# Fitting a minibinder to a Lactobacillus transcriptional regulator

A methionine, with its long, flexible, sulfur-containing side chain, sits on a helix of our target, a Lactobacillus transcriptional regulator (possibly one domain of it). The site around it is mostly helical and mixes hydrophobic, amide and charged side chains. Our binder has 92 residues.

Target sequence: MKRAVFLHIESILRGYPRMNDYIKQRLNNKYYSLDDDKAISVLIEQQMVVKNCLVNSTEEDQQLIDSLYFHHDPNKTIDGVAMDLNISRSSLFYKRNKFMEAIRRGLGW

Starting binder: SEEEESEEEEEELMKILEKIIKKAAKKIKKLKKKNPNDEDIKLADKILKYLKKNPDEDSIQYALALYLFLKAIESGNKNKRKFYKEILKQIQ

In silico complex, binder last:
């Protein structure tokens, strides 16, 4: 996976917990036109791909993605995350990269 | 105060959901006239009825997905039609 694509997917994952808020803010705009909003379709596509990949993942892999991106503790290292999940550092990167690749495929990138 | 703000927010979201559902219903009627036996239009109608009866925290995003599915059918966008079809099949 190219670095730019990887970083973009990381940005999507970091924003995932707030995507409903973003969508609601757009819909609550007084002059909003759903038919004219191309950004809403991108948000929904990204949200639905992430949701689908999570639903198709194990509970353990969901906890990994949650710890890395959704509820990231800025004081916790990668080794700390691996320890909390009782997996090796190399297993953590393998599982993360596998999930990121599923997202890429779901988006058609 | 926070509970009052949360209740007002939920009421606004239900109004938004109703607007999206009305737009989707209008598109379903239009598409049924052209292709009354289309399986994807039948699926869309089934999902619309489900969302009307079972509003929950995910209903707005599924209503938006339904609306975008109908737009993909209307515009002939096969990739987006297939994408949203698979998502909508999972709602039940």
């Amino acid at each position: 996976m190219k670095r730019a694509v990887f970083l973009h997917i990381e940005s999507i994952l970091r924003g995932y917990p707030r995507m409903n808020d973003y969508i609601k803010q757009r819909l609550n705009n007084k002059y909003y036109s759903l038919d004219d909003d191309k950004a809403i379709s991108v948000l929904i596509e990204q949200q639905m791909v992430v949701k689908n990949c999570l639903v198709n993942s194990t509970e353990e892999d969901q906890q990994l993605i949650d710890s890395l991106y959704f509820h990231h503790d800025p004081n916790k290292t990668i080794d700390g995350v691996a320890m909390d999940l009782n997996i090796s550092r190399s297993s953590l990167f393998y599982k993360r990269n596998k999930f990121m690749e599923a997202i890429r495929r779901g988006l058609g990138w | 105060s926070e509970e009052e703000e949360s209740e007002e927010e939920e009421e606004e979201l239900m109004k938004i959901l109703e607007k999206i559902i009305k737009k989707a219903a209008k598109k379903i009627k239009k598409l049924k006239k052209k292709n009354p036996n289309d399986e994807d239009i039948k699926l869309a109608d089934k999902i619309l009825k489900y969302l009307k009866k079972n509003p929950d925290e995910d209903s707005i995003q599924y209503a938006l997905a339904l609306y975008l599915f109908l737009k993909a059918i209307e515009s002939g966008n096969k990739n987006k039609r297939k994408f949203y079809k698979e998502i909508l099949k999972q709602i039940q």

All structures here are computed, and every effect on binding is judged from those predictions rather than measured.

At the start, the binder's helix 1 rests against target Lys24 and Leu27 and forms a salt bridge to target Asp35. Helix 3 covers target Leu34, Ile40 and Ile44, while helix 4 meets target Glu45, Val49 and Asn52. Both reach the methionine, Met48. Mutations are always in the binder, and each design is built from and compared with the best so far, the working design.

## 1. I87L

The I87L form is predicted to perform on a par with the starting binder. On helix 4, leucine lies against target Met48 just as its isomer isoleucine does. Elsewhere, binder Ala65 gains contact with Met48 and binder Tyr84 with target Glu45, while binder Lys71 loses a hydrogen bond to the backbone of target Asp35. We keep Ile87.

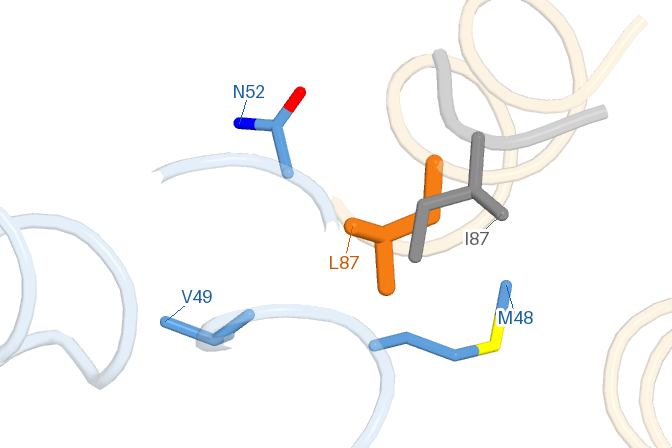
I87L near target Met48, Val49 and Asn52, with the old side chain gray, the new one orange and target residues blue. Dashes in these pictures mark polar contacts in a single prediction; the text goes by what most predictions agree on, which may be fewer bonds.

## 2. Q61N

Q61N is probably indistinguishable from the working design in predicted binding. The binder's Gln61, on helix 3, only grazes the target, whereas the shorter asparagine hydrogen-bonds to target Asn20 and Gln47. New hydrogen bonds need not pay, perhaps because polar groups give up bonds to water to form them. We keep Gln61.

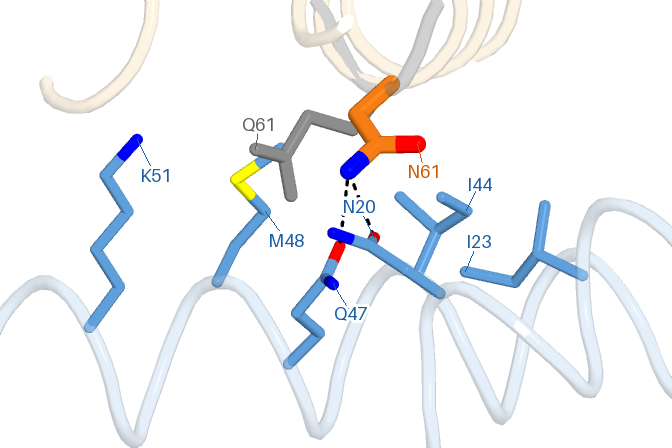
Q61N with target Asn20, Ile44 and Gln47.

## 3. Q61V/F83K

Q61V/F83K is expected to leave the binder holding the target about as before. Binder Val61 settles against target Ile44. On helix 4, Phe83 covers target Glu45 and Val49; lysine gives up Val49 but adds a salt bridge to Glu45. Binder Lys71 also pairs with target Asp35. Gains and losses may cancel, and neither mutation is kept.

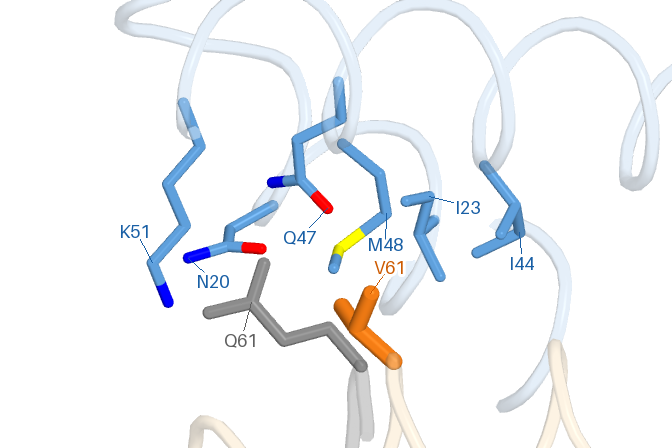
Q61V with target Asn20, Ile23, Ile44 and Gln47.

## 4. L13I/Y67R

Predicted binding after L13I/Y67R is weaker. In the working design, helix 1's Leu13 touches target Lys24, and helix 3's Tyr67 lies on target Leu34 while hydrogen-bonding to Asp35. Arginine might pair with that aspartate, but would replace a ring well suited to covering leucine. The variant has no reliable pose, so we cannot trace the loss to either mutation, and we drop both.

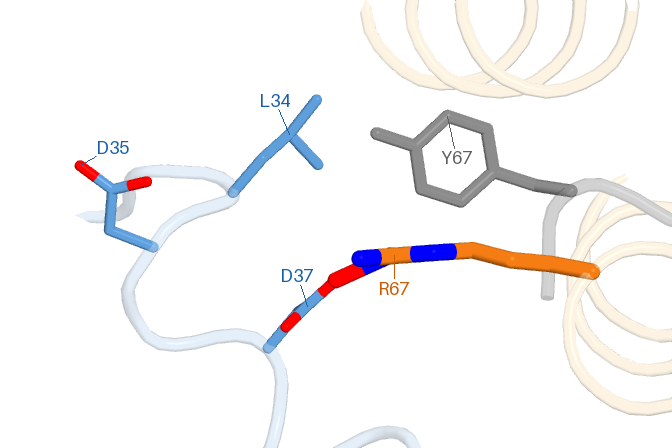
Y67R beside target Leu34, Asp35 and Asp37.

## 5. L13V

L13V comes out as neutral for predicted affinity. The smaller valine still reaches target Lys24, and binder Lys23 picks up contact with target Leu34. Position 13 therefore seems to tolerate a side chain that branches next to the backbone, which hints that Y67R was the problem in design 4. Leu13 stays.

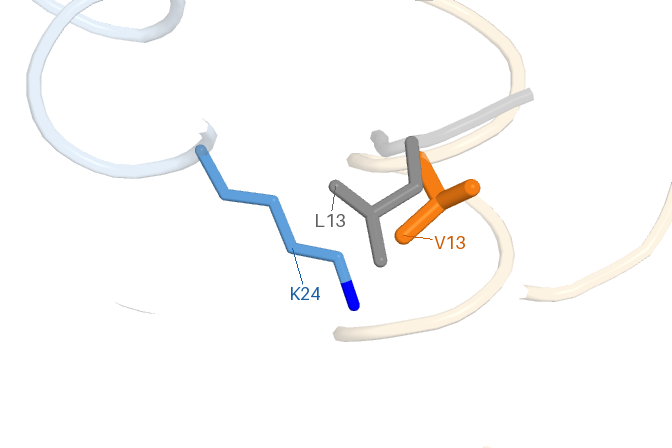
L13V beside target Lys24.

## 6. I87R

The I87R form is predicted to outperform the working design. Arginine's long hydrocarbon stem preserves the contact with target Met48. Binder Glu12 gains a hydrogen bond to target Asn28, binder Ala65 meets Met48, and binder Tyr84 hydrogen-bonds to target Glu45. The last two also appear with the neutral I87L, so the contacts do not fully explain the gain. We carry I87R forward.

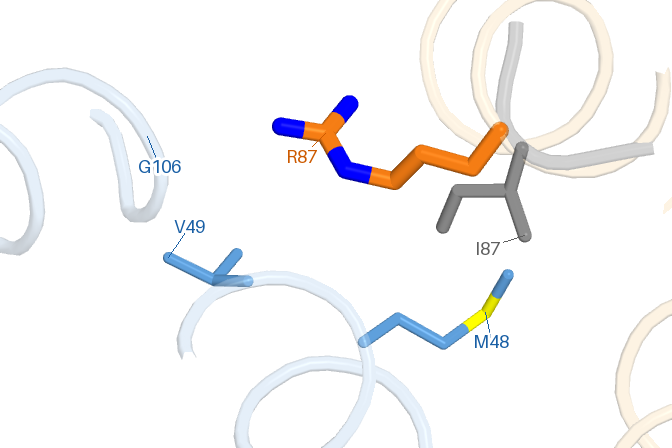
I87R with target Met48, Val49 and Gly106.

## 7. E12N/I16R/I91V

With E12N/I16R/I91V, the modelled binding is probably tighter. On helix 1, Arg16 retains isoleucine's contact with target Leu27 and adds hydrogen bonds to the backbone of Leu27 and Asn29, where a target helix gives way to a loop. Arginine suits such places because it can donate to several carbonyls. Binder Asn12 only brushes target Asn28, to which glutamate was hydrogen-bonded, and position 91 has no lasting contact in either form.

Elsewhere, binder Glu57 pairs with target Lys24 and binder Phe83 reaches target Met48, while binder Asp58 loses target Lys51 and binder Leu64 loses target Leu27. Arg16 is a plausible contributor, but is not tested alone. All three mutations enter the working design.

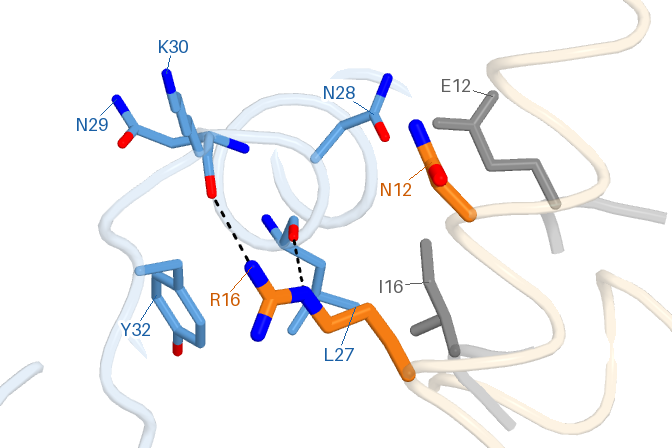
I16R and E12N along target Leu27, Asn28, Asn29, Lys30 and Tyr32.

## 8. L51I/A65Q/K80F

L51I/A65Q/K80F is expected to make the binder hold the target far less tightly. Before mutation, the binder's Leu51 on helix 2 has no stable contact, its Ala65 on helix 3 touches target Met48, and its Lys80 on helix 4 forms a salt bridge to target Glu45. Phenylalanine cannot replace that charge pairing, but with three changes and no dependable pose, the cause remains open. None is kept.

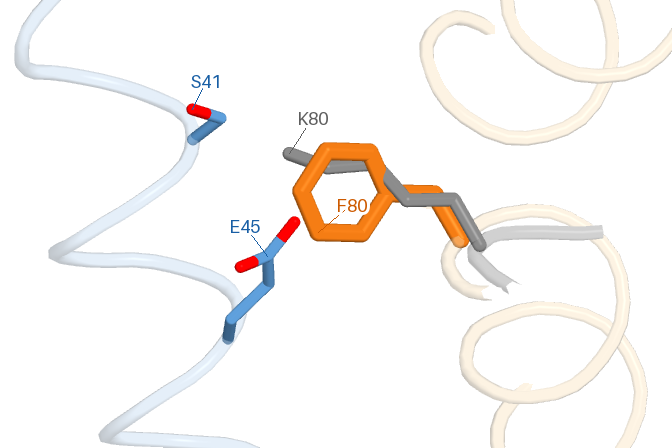
K80F near target Ser41 and Glu45, with the variant laid onto the earlier design's pose.

## 9. K71N/Y84M/Q90N

Computed binding after K71N/Y84M/Q90N is much weaker. On helix 4, Tyr84 hydrogen-bonds to target Glu45 and covers both it and Met48; methionine hardly reaches either. Shortening binder Gln90 to asparagine loses the hydrogen bond to target Asn52, while position 71 has no stable contact before or after.

Binder Phe83 also leaves Met48. New contacts from binder Arg87 to target Gly106 and from binder Lys80 to Glu45 apparently fail to compensate for a loosened helix 4. We discard the set.

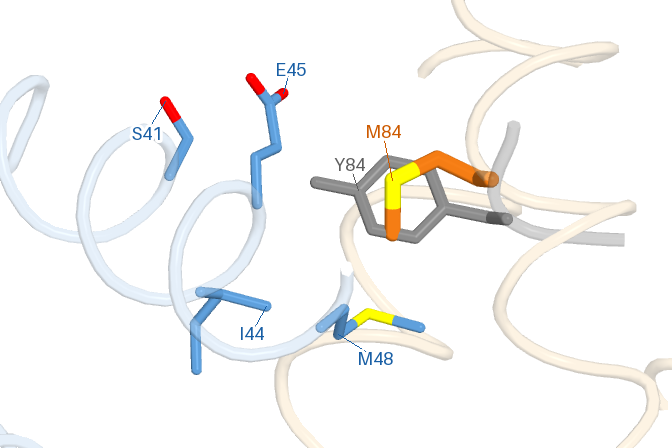
Y84M with target Ser41, Ile44, Glu45 and Met48.

## 10. Q61V/K80F

Q61V/K80F is predicted to reduce affinity sharply. It replaces binder Gln61, now resting on target Asn20, and again removes the lysine paired with target Glu45. No trustworthy pose emerges. Since Val61 was tolerated in design 3, though in a different background, suspicion falls on K80F. The working design stands.

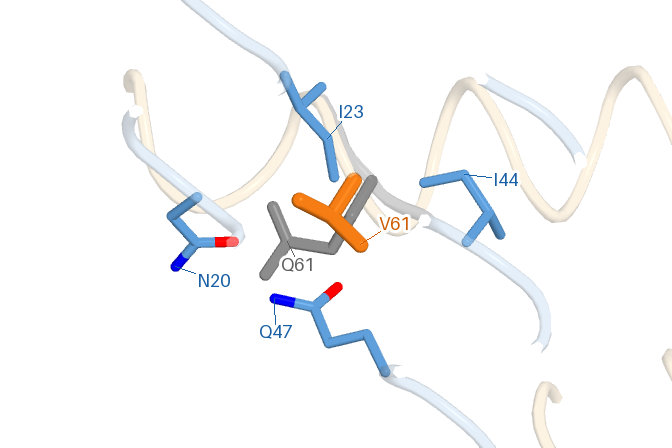
Q61V among target Asn20, Ile23, Ile44 and Gln47.

## 11. K19E/A65Q

The K19E/A65Q form performs better than the working design in the prediction. Binder Gln65 touches target Met48 as alanine did, with more side chain to offer. Position 19, on helix 1, makes no steady contact with either charge. Binder Leu13 gains target Leu27 and binder Arg16 gains target Tyr32, while binder Tyr62 loses a hydrogen bond to target Lys51.

We cannot divide the credit, but A65Q now looks an unlikely sole cause of the loss in design 8. Both mutations are carried forward.

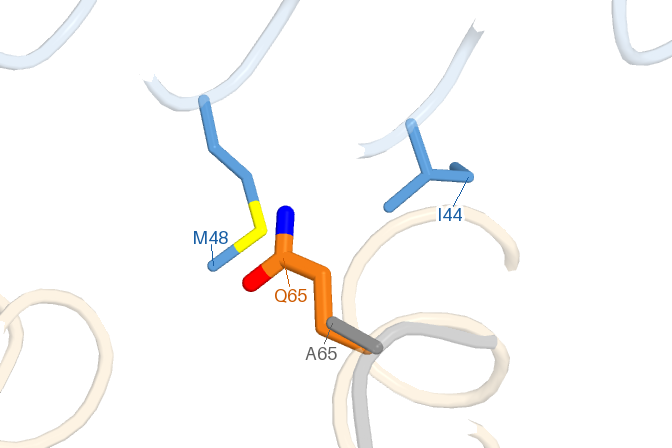
A65Q beside target Ile44 and Met48.

## 12. E9Q

E9Q probably cannot be told apart from the working design in modelled binding. On helix 1, glutamate and glutamine both lie against target Asn28. They are nearly the same shape and their partner is uncharged, so the charge seems to matter little. We keep Glu9.

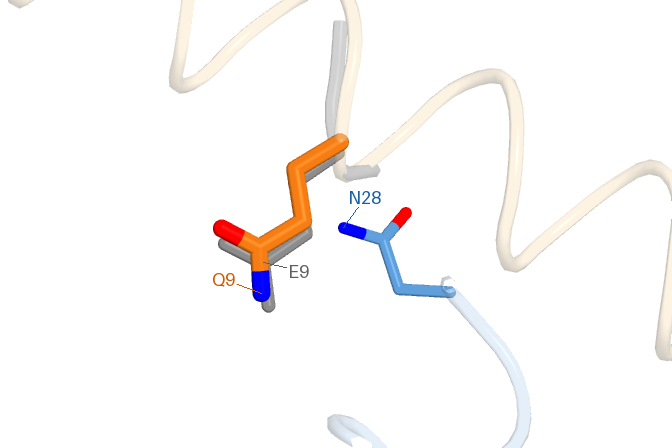
E9Q beside target Asn28.

## 13. E9R/Y84R/Q90A

E9R/Y84R/Q90A is expected to loosen the binder's grip greatly. Binder Arg9 scarcely meets target Asn28, and binder Ala90 cannot make glutamine's hydrogen bonds to target Asn52 and Asn56. Binder Arg84 might seem a natural partner for target Glu45, yet it makes no stable contact, forfeiting tyrosine's hold on Glu45 and Met48.

The binder's Lys80 salt bridge also goes, as do its contacts from Phe83 to target Met48 and from Ile60 to target Leu27. As in design 9, positions 84 and 90 change together, so their effects are confounded. Nothing is kept.

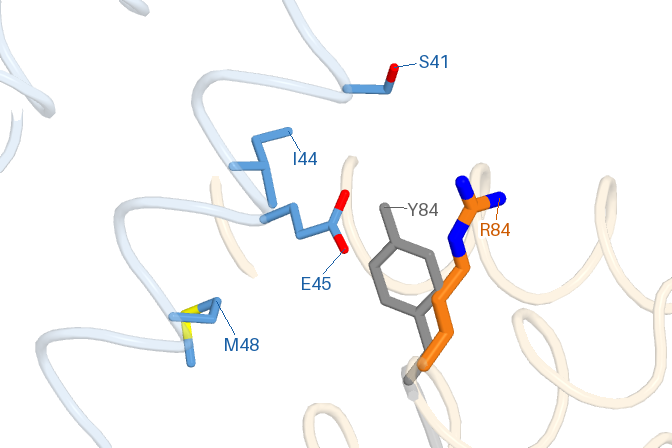
Y84R with target Ser41, Ile44, Glu45 and Met48.

## 14. Q61P/Y84F

Predicted binding after Q61P/Y84F is stronger. Binder Pro61 trades glutamine's hydrogen bond to target Asn20 for hydrophobic contact with target Ile23. It sits early in helix 3, where proline is generally easier to accommodate than mid-helix. Binder Phe84 loses the hydrogen bond to target Glu45 but still covers Glu45 and Met48.

Compared with methionine and arginine at 84, this suggests that the ring matters more than the hydroxyl, although none of these mutations is tested alone. Both join the working design.

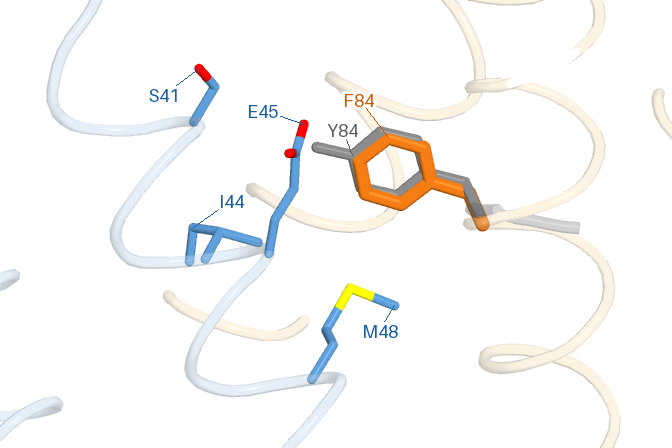
Y84F with target Ser41, Ile44, Glu45 and Met48.

## 15. E5F/N77D/K80F

E5F/N77D/K80F comes out as strongly reducing predicted affinity. On helix 1, Phe5 reaches target Lys24 and Gln25, where glutamate had no lasting contact. Binder position 77, in a loop, stays unengaged. Binder Phe80 only skims target Glu45, and the salt bridge is gone.

Binder Phe84 also loses Glu45, binder Leu88 loses target Met48, and binder Glu57 loses its pairing with Lys24. The new patch apparently cannot repay these losses, and we drop all three mutations.

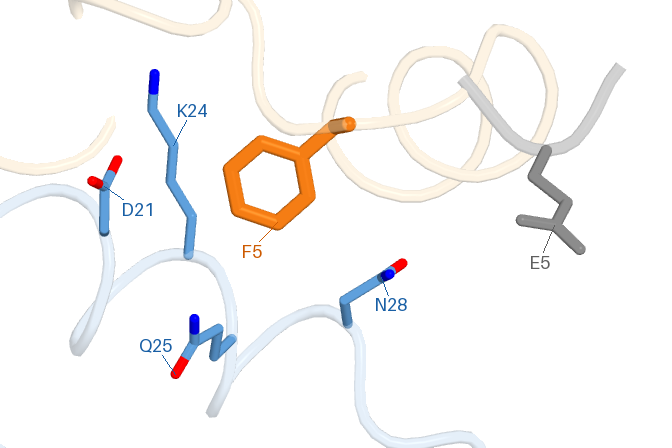
E5F near target Asp21, Lys24, Gln25 and Asn28, with the old binder laid onto the new pose.

## 16. E9Q/K80F/F84M

The E9Q/K80F/F84M form is predicted to perform far below the working design. Binder Gln9 still touches target Asn28, as in the neutral design 12. Binder Phe80 finds no steady partner, and binder Met84 keeps target Met48 but not Glu45, so both positions release the glutamate. The binder's Glu57 and Leu88 again lose their contacts. The helix 4 mutations are the likelier causes, and the set is discarded.

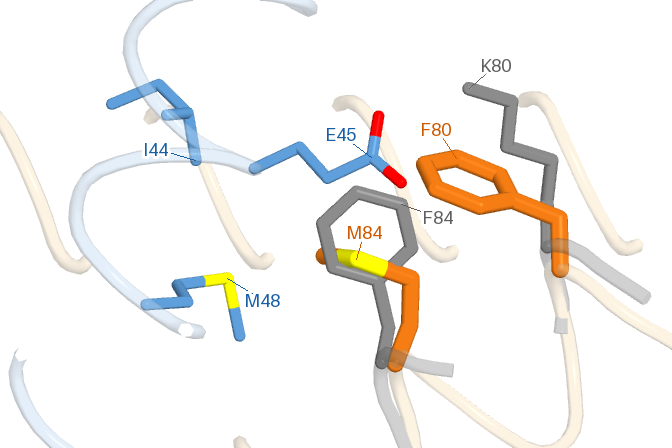
F84M and K80F with target Ile44, Glu45 and Met48.

## 17. K23A/F83L

With K23A/F83L, modelled binding is probably far looser. Alanine removes helix 1's salt bridge to target Asp35. Binder Leu83 touches only target Val49, where phenylalanine also spans Glu45 and Met48.

Binder Ile20 gains target Leu34 and binder Arg87 meets target Lys51, but the latter brings two positive charges together. The binder also loses contacts from Leu13 to target Leu27, Arg16 to the backbone of target Lys30, and Leu88 to Met48. Either mutation could be responsible, and neither is kept.

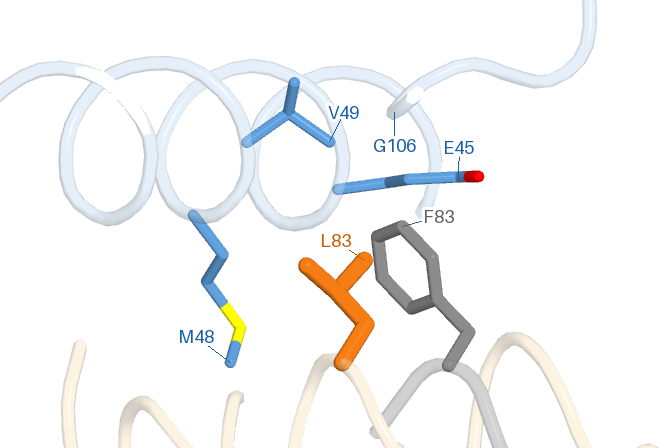
F83L with target Glu45, Met48, Val49 and Gly106.

## The resulting binder

Design 14 is the best overall, carrying E12N/I16R/K19E/Q61P/A65Q/Y84F/I87R/I91V. Its interface is confidently modelled, and it is predicted to bind far better than the starting binder.

Final sequence: SEEEESEEEEENLMKRLEEIIKKAAKKIKKLKKKNPNDEDIKLADKILKYLKKNPDEDSIPYALQLYLFLKAIESGNKNKRKFFKERLKQVQ

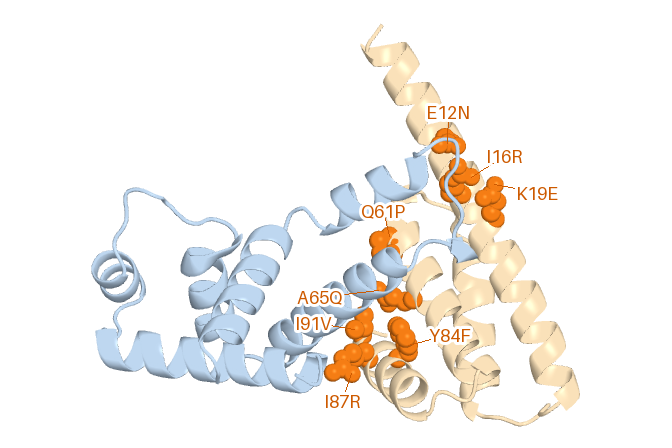
The whole final complex, with the target pale blue, the binder pale orange and side chains that differ from the start as orange spheres.

## What this target wants

The predictions favor surrounding target Met48 with rings and long side chains: aromatics at binder positions 83 and 84, supported by Gln65, Arg87 and Leu88. Of these, only Arg87 is shown to help on its own. They also favor a lysine at 80 facing target Glu45, and a glutamine at 90, long enough to reach target Asn52.

On helix 3, the favored design lays hydrophobic Ile60, Pro61, Leu64 and Leu68 over target Ile23, Leu27, Leu34, Ile40 and Ile44. Its Tyr67 serves both target Leu34 and Asp35, and its Glu57 and Asp58 pair with target Lys24. On helix 1, Arg16 bonds to the backbone of target residues 27, 29 and 30, Asn12 now hydrogen-bonds to target Asn28, and Lys23 pairs with target Asp35. Binder positions 9 and 13 tolerate glutamine and valine, respectively.

The predictions argue against K80F, since every design containing it fares far worse, although it never appears alone. With the same caveat, they disfavor losing the rings at 67 and 84, shortening Gln90, or giving up Lys23 and Phe83 together. An added hydrogen bond or hydrophobic patch is no guarantee of better predicted binding, especially if the contacts around target Glu45 and Met48 are lost along the way.